Interviewer: The target is a bacterial HicA family toxin from a type II toxin-antitoxin system: MRSYSSREVIKILKADGWYEVHCVGDHHQFKHPTKKGRVTVPHPVKDVTQFVLKHISEQSGIVFT

The starting antibody Fv, with its heavy chain (HC) and light chain (LC) each numbered sequentially, is: VH: QVQLVQSGAEVKKPGSSVKVSCKASGGNLKDFFLSWVRQAPGQGLEWMGWIILDYRAKNYAQKFQGRVIITADESSNTAYMELNSLKSEDTAVYYCAKIQFDDDDDDDDDDVATLDIWGQGTMVTVSS VL: DIVLTQTPLSLPVSLGDQASISCRSSQSLLYSGGENFLHWYLQKPGQSPKLLIYKVSNRYSGVPDRFSGSGSGTDFTLKISRVEAEDLGVYFCSQNASGSGATFGAGTKLELK

Predicted structure:
């Protein structure tokens, strides 16, 4: 699995219909109109951790390969 | 300007599979998000999934999870949507469409993602 | 799930008429940034859908100014000030930023009397 920047992850989330609702410090929170829960992305970071990517994938159904 | 050209109409029996192609020209498929949407006769539009080759990411609508496979091939500049275990309810026109972000400065803040460029559609008829 | 209800389903007009198409959402589309992710597409007979208006009121490139969109929250309207022959077809409202997970209305057919 390749590494992803926070900018790339946010663009993927926006393409999947997620929108930003809150930002505390460098932590950007996203919601989806029909999917439950929130997704938090640390931004800006050069490499989003595998833990964060796994959490995003579980919440959104997005496949990172 | 990007153009999307799809494969021709298909007639299929229930239980079989279909694989629709979508070839991009005027741009590199790897660089943009490509969505698949279908339209049953006389019905509205239904999103199926998207892929972005360069970011190595994709998602599927829950309704189609397990039956749909979306892939892309950089060398042929072509994306594919395969729908398995076909039923009569899968009779529809299938479209590929480019996801457009409304970002004038390449800043990702408050971007809108819509479907701005569409393929011509592929009619898939499932009948016994 | 969000349901988009369009009215009317069929809108017979004469050329030059003003037309008004409604889209109502089962839940608010007004998100914390103050934006509504509600879009309009036009599908002309025998053609694929084309983006017309995004985020309620923004005309896509090449869309004439006789098209205007308005609304917020749950109630949205598309207006055509003077219907031309090229405007005939089916209009769909859509919610979501990307088409991914998008919900589409059932469509409003704009047709000649």
């Amino acid at each position: 699995m390749r590494s992803y920047s926070s900018r790339e992850v946010i663009k993927i989330l926006k393409a999947d219909g997620w929108y930003e609702v809150h930002c505390v410090g460098d932590h950007h929170q996203f919601k989806h109109p029909t999917k439950k829960g929130r997704v938090t992305v640390p931004h800006p970071v050069k490499d989003v951790t595998q833990f964060v990517l796994k959490h995003i994938s579980e919440q959104s159904g997005i496949v990172f390969t | 300007q990007v153009q999307l050209v799809q494969s021709g109409a298909e007639v299929k029996k229930p239980g079989s599979s279909v694989k629709v192609s979508c070839k991009a020209s005027g741009g590199n498929l790897k660089d943009f998000f490509l969505s698949w949407v279908r339209q049953a006769p006389g019905q509205g539009l239904e999103w199926m999934g998207w892929i972005i080759l360069d970011y190595r990411a994709k998602n599927y609508a829950q309704k189609f999870q397990g039956r749909v496979i979306i892939t892309a091939d950089e060398s042929s500049n072509t994306a594919y949507m395969e729908l398995n275990s076909l039923k009569s309810e899968d009779t529809a026109v299938y479209y590929c469409a480019k996801i457009q972000f409304d970002d004038d400065d390449d800043d990702d803040d408050d971007d809108v993602a819509t479907l701005d460029i569409w393929g011509q559609g592929t009619m898939v008829t499932v009948s016994s | 799930d969000i349901v988009l209800t369009q009215t009317p389903l069929s809108l017979p007009v004469s050329l030059g008429d003003q037309a008004s198409i409604s889209c109502r959402s089962s839940q608010s589309l007004l998100y914390s940034g103050g934006e509504n992710f509600l879009h309009w597409y036009l599908q002309k007979p025998g053609q694929s859908p084309k983006l017309l208006i995004y985020k309620v009121s923004n005309r896509y490139s090449g869309v004439p100014d006789r098209f205007s969109g308005s609304g917020s929250g749950t109630d949205f309207t598309l207006k055509i000030s003077r219907v031309e022959a090229e405007d005939l077809g089916v209009y769909f409202c859509s919610q979501n930023a990307s088409g991914s997970g998008a919900t589409f209305g059932a469509g409003t057919k704009l047709e000649l009397k």

Designer: Every structure and binding outcome here is a computed prediction, and nothing is measured.

Interviewer: What does HC F101->L + LC S100->M do?

Designer: Predicted affinity decreases sharply. In HC CDR3, F101 rests against target K11, K14 and A15, whereas leucine only grazes that helix. In LC CDR3, methionine contacts target A15 but gives up serine's hydrogen bonds to D16. Either change could be responsible.

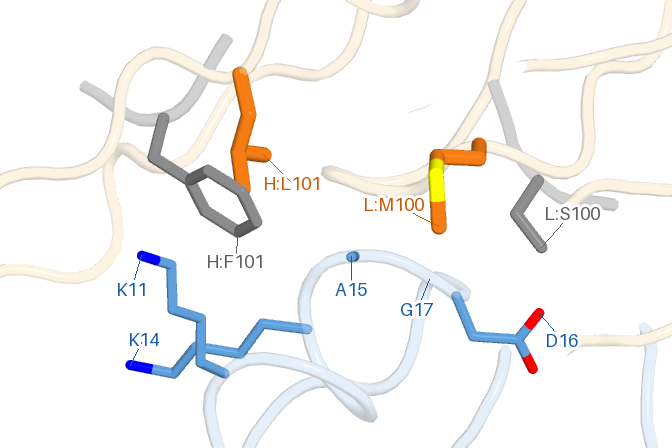
HC F101->L + LC S100->M near target K11, K14, A15 and D16, with old side chains gray, new ones orange and target residues blue. In every panel, a dashed line is a polar contact in that particular model; the discussion ignores those that don't recur across predictions.

Interviewer: And HC Y55->V + HC R56->K, in CDR2?

Designer: The design is far less likely to bind, by the model. Y55 originally lies against target E8, K11 and I12, and R56 against R2 and T65. The variant cannot be placed reliably, so its contacts are unknown.

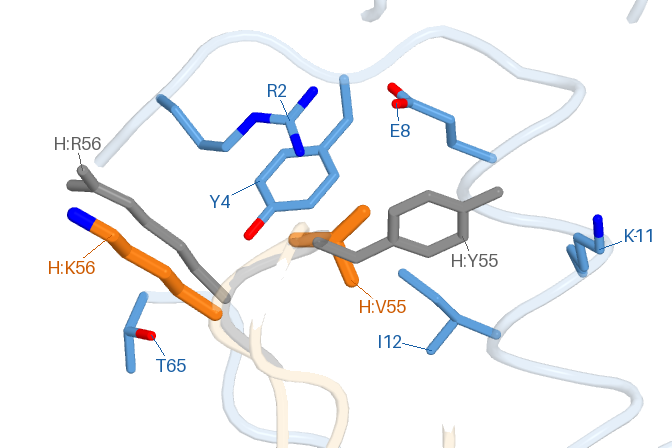
HC Y55->V + HC R56->K with target R2, Y4, E8, K11, I12 and T65.

Interviewer: How about LC N96->Q + LC A97->Y?

Designer: It comes out far behind in the prediction. Both original residues skim target G17. Glutamine finds no stable partner, while tyrosine covers G17, Y19 and P33. However, HC F33 loses target I12, and HC N59 loses S60 and G61, so the added bulk may disturb the neighboring fit.

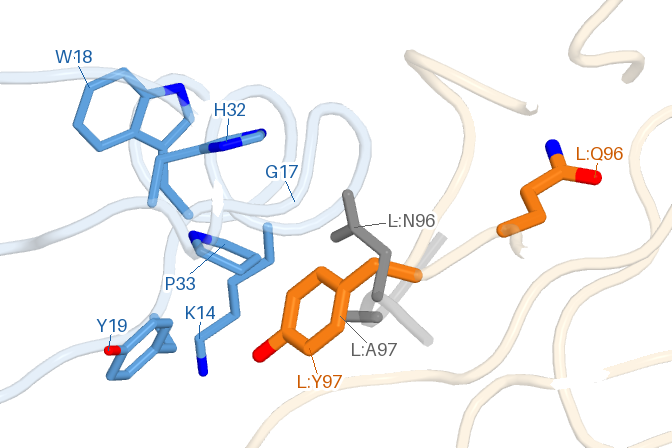
LC N96->Q + LC A97->Y with target G17, Y19 and P33.

Interviewer: What happens with HC W50->Y + HC D109->Q?

Designer: That is expected to reduce affinity greatly. Tyrosine keeps the hydrogen bond to target D16 but loses tryptophan's contacts with I12 and I62. Q109 gains contacts with target K14 and E20, perhaps too little to offset that lost hydrophobic cover.

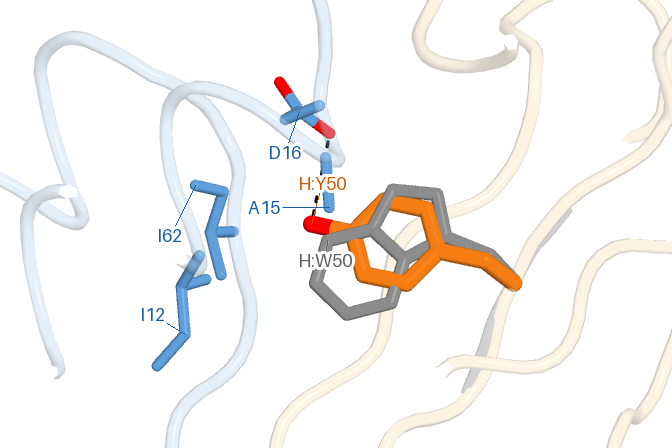
HC W50->Y with target I12, D16 and I62.

Interviewer: And HC R56->N + LC G101->S?

Designer: Predicted affinity decreases steeply. Asparagine preserves the backbone hydrogen bonds to target Y4 and T65 but no longer reaches R2. Serine presses against target H32, where glycine only brushed T34, and LC Q27 loses its hydrogen bond to target P33.

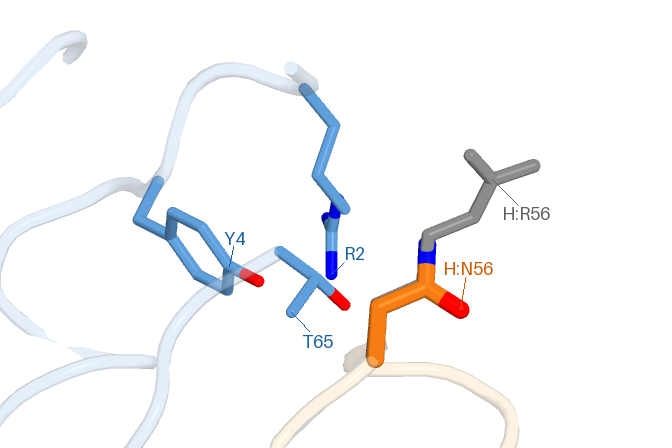
HC R56->N with target R2, Y4 and T65.

Interviewer: What about HC Y55->R + LC F37->Y?

Designer: It comes out behind in the prediction. Arginine retains target Y4 and I12 but loses E8 and K11, and its positive charge may sit poorly near that lysine. Either ring at LC 37 only brushes target Y19.

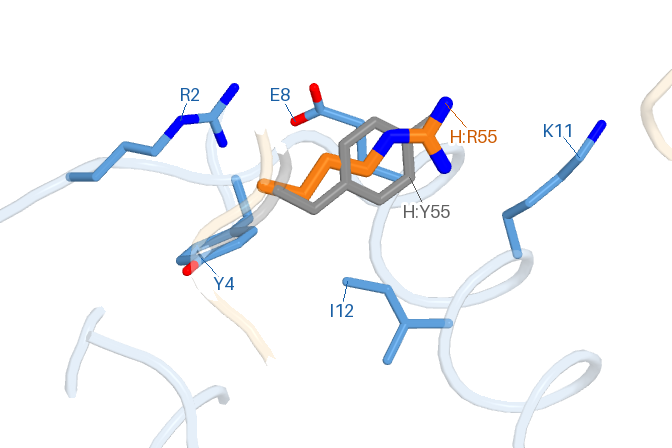
HC Y55->R with target Y4, E8, K11 and I12.

Interviewer: How does HC D107->P + HC D111->S fare?

Designer: Predicted affinity increases, and this becomes the baseline. Both changes lie in the aspartate-rich CDR3. D107 has no lasting contact, whereas proline settles against target I10 and H43. Position 111 still grazes target K14. Proline's nonpolar ring and restricted backbone may help seat the loop, though neither change is tested alone.

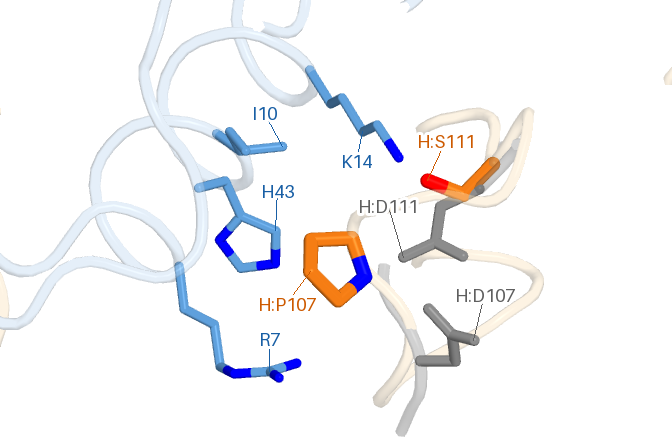
HC D107->P + HC D111->S with target I10, K14 and H43, the old binder overlaid on the new pose.

Interviewer: From there, HC K58->M + HC D110->P?

Designer: The pair is expected to reduce affinity. Methionine keeps the backbone hydrogen bond to target V63 and adds packing there, while proline goes from aspartate's lack of contact to brushing K14. But HC F33 loses target K11 and I12, which may outweigh those gains.

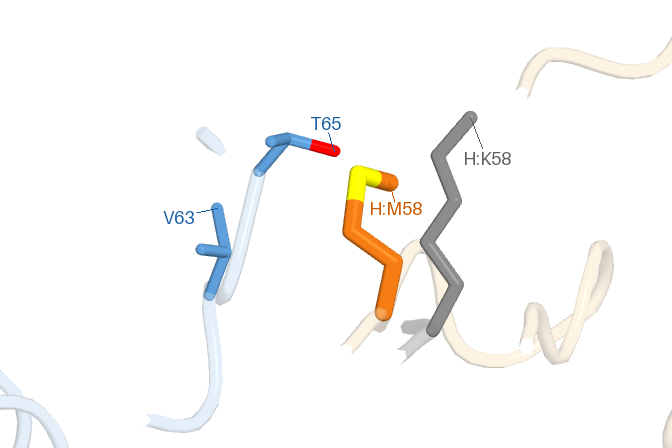
HC K58->M with target V63 and T65.

Interviewer: And HC K58->M + LC S100->M?

Designer: By the model, it is much less likely to bind. M58 again lies against target V63. The baseline's LC S100 hydrogen-bonds to target D16 and H32, and methionine keeps only a glancing contact with D16. This polar spot seems to suit a small hydroxyl side chain.

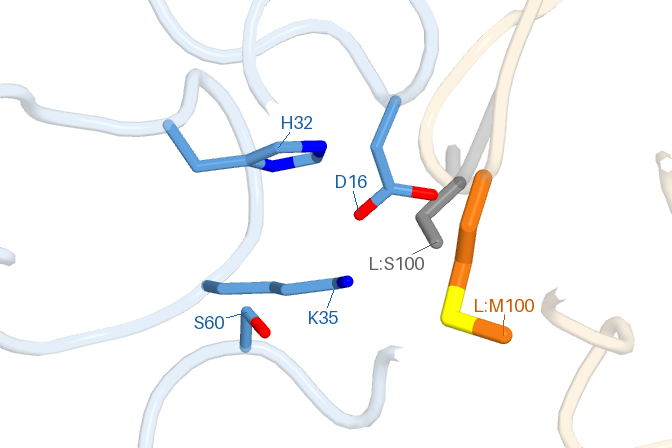
LC S100->M with target D16, H32, K35 and S60.

Interviewer: What does HC D110->P + LC A97->L give?

Designer: A large decrease in predicted affinity. Neither position holds the target before or after, so direct contacts don't explain it. The effect may be indirect, since HC F33 loses target I12 and HC N59 loses its hydrogen bond to S60.

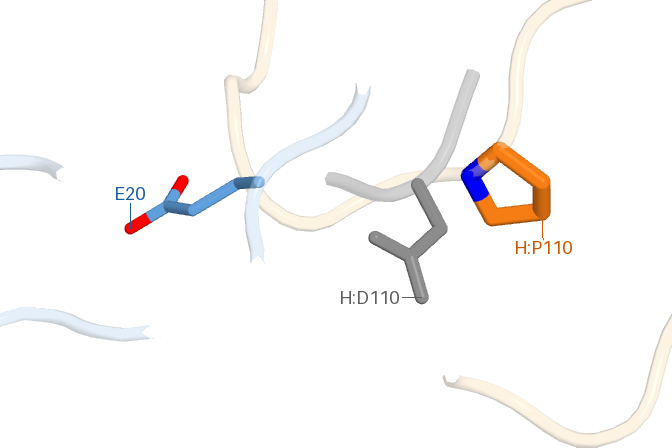
HC D110->P with target E20.

Interviewer: How about HC F101->W + LC S100->N?

Designer: It comes out well behind in the prediction. Tryptophan meets target K11, K14 and A15, as phenylalanine does. Asparagine, although polar, keeps none of serine's hydrogen bonds, suggesting that size and geometry matter beside target D16.

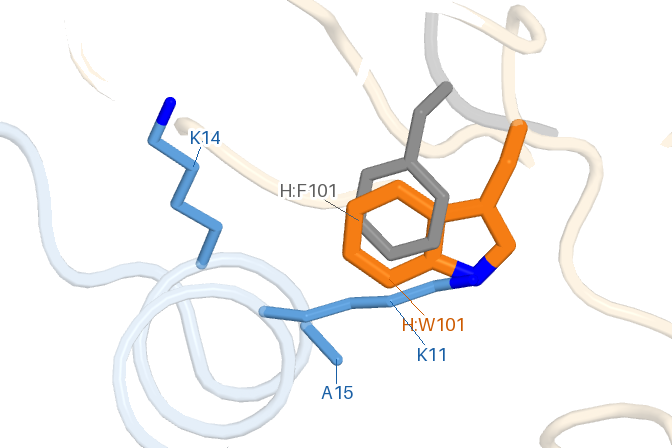
HC F101->W with target K11, K14 and A15.

Interviewer: And HC D110->P + LC G101->Q?

Designer: That is expected to reduce affinity substantially. Proline now lies against target G17 and Y19, and glutamine skims H32 as well as T34. The pose shifts, with HC F33 and W50 both losing target I12, so the new contacts may come at the expense of central ones.

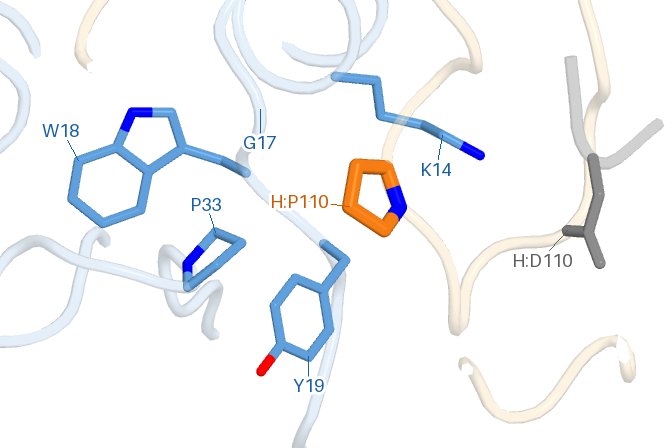
HC D110->P with target G17, Y19 and P33, the old binder overlaid on the new pose.

Interviewer: What about LC Y31->F + LC G101->Q?

Designer: Predicted affinity decreases a great deal. In CDR1, phenylalanine keeps tyrosine's contact with target Y19 but loses P33. Glutamine finds no stable partner, and LC S100 loses backbone hydrogen bonds to target D16. Replacing the flexible glycine may distort that loop.

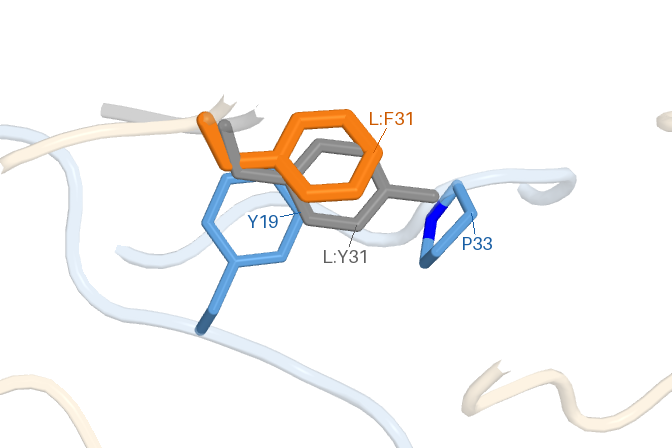
LC Y31->F with target Y19 and P33.

Interviewer: What happens with HC Y55->E + HC F101->L?

Designer: This comes out ahead in the prediction and becomes the baseline. Glutamate abandons tyrosine's packing against target E8, K11 and I12, and its backbone bonds to T65 instead of R2 and Y4. Leucine keeps target K11 and K14. Nearby, HC D31 gains a salt bridge with target K11, HC I52 meets I12 and HC R56 meets Y4, so the benefit may lie in that rearrangement. Leucine's acceptance here also casts suspicion on LC S100->M in the first design.

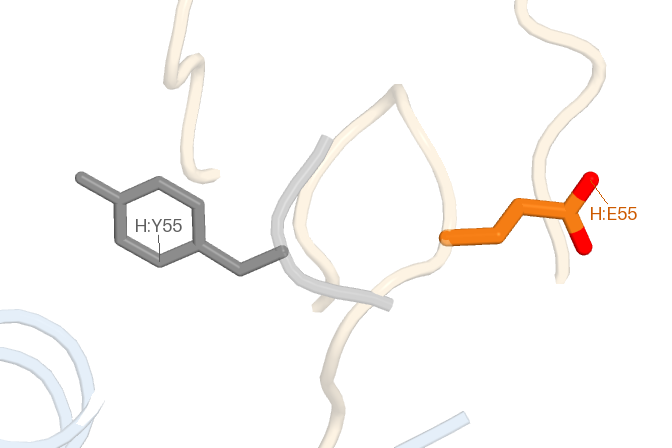
HC Y55->E, the old binder overlaid on the new pose, with no target residue close enough to be drawn.

Interviewer: On that baseline, what does HC K58->M + LC S100->M do?

Designer: It is far less likely to bind, by the model. In the baseline, K58 already lies against target V63, and S100 hydrogen-bonds to D16, H32 and K35. Methionine lacks serine's hydroxyl, but the predicted pose is too uncertain to show what is lost.

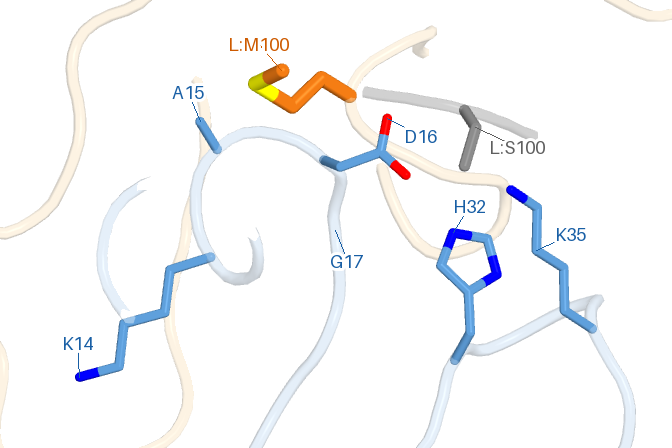
LC S100->M with target D16, H32 and K35, the variant overlaid on the earlier design's pose.

Interviewer: And HC E55->F + LC S98->T?

Designer: Predicted affinity decreases. Threonine turns a faint contact with target A15 into a hydrogen bond. Phenylalanine restores ring packing against target E8, K11 and I12, but the HC D31 salt bridge and the new HC I52 and R56 contacts disappear.

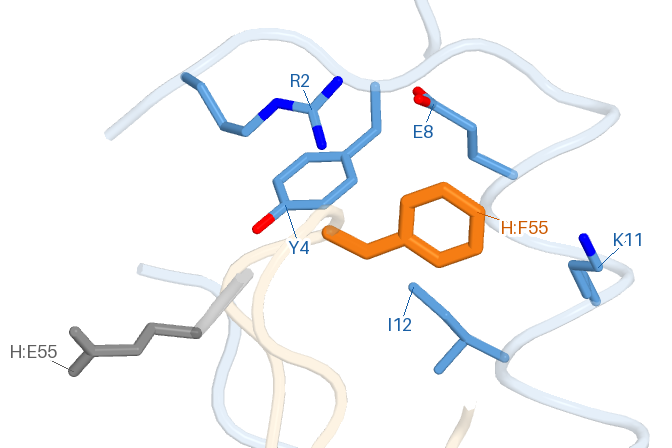
HC E55->F with target Y4, E8, K11 and I12.

Interviewer: How about HC E55->F + HC D108->S?

Designer: It comes out behind in the prediction. Serine removes a like-charge pairing with target E20, but also loses the backbone hydrogen bond there. F55 again covers target E8, K11 and I12, with the same neighboring losses, suggesting that a ring here competes with a more favorable arrangement.

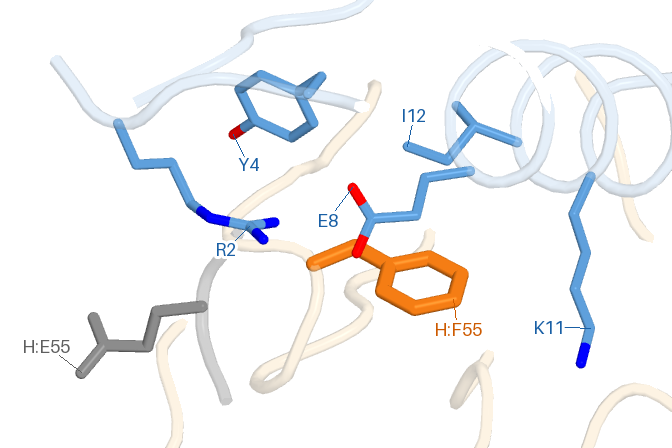
HC E55->F with target R2, Y4, E8, K11 and I12.

Interviewer: Which design is best overall?

Designer: The one carrying HC Y55->E + HC F101->L + HC D107->P + HC D111->S. Its predicted affinity is far above the start's, and its modelled interface is confident: VH: QVQLVQSGAEVKKPGSSVKVSCKASGGNLKDFFLSWVRQAPGQGLEWMGWIILDERAKNYAQKFQGRVIITADESSNTAYMELNSLKSEDTAVYYCAKIQLDDDDDPDDDSVATLDIWGQGTMVTVSS VL: DIVLTQTPLSLPVSLGDQASISCRSSQSLLYSGGENFLHWYLQKPGQSPKLLIYKVSNRYSGVPDRFSGSGSGTDFTLKISRVEAEDLGVYFCSQNASGSGATFGAGTKLELK

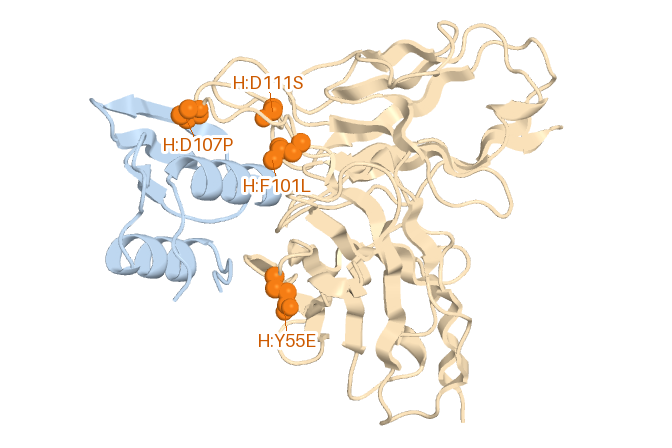
The whole final complex, with the target pale blue, the binder pale orange and side chains that differ from the start as orange spheres.

Interviewer: What does this target want from a binder?

Designer: The predictions favor hydrophobic cover over target K11, I12 and A15, supplied by HC F33, W50, I52 and L101, plus HC P107 against target I10, H28 and H43. They favor hydrogen bonds to target D16 from HC W50, HC N59 and a small serine at LC 100. HC D31 and R56 provide opposite charges for target K11 and E8, the HC CDR2 backbone pairs with V63 and T65, and LC Y31 provides a ring for Y19 and P33.

At HC 55, they prefer glutamate to a ring, at least alongside HC L101. They disfavor designs that enlarge LC A97, S100 or G101, replace HC W50 or R56, or put proline at HC 110, though all those changes come in pairs. Added contacts rarely help when the grip on target I12 or D16 loosens.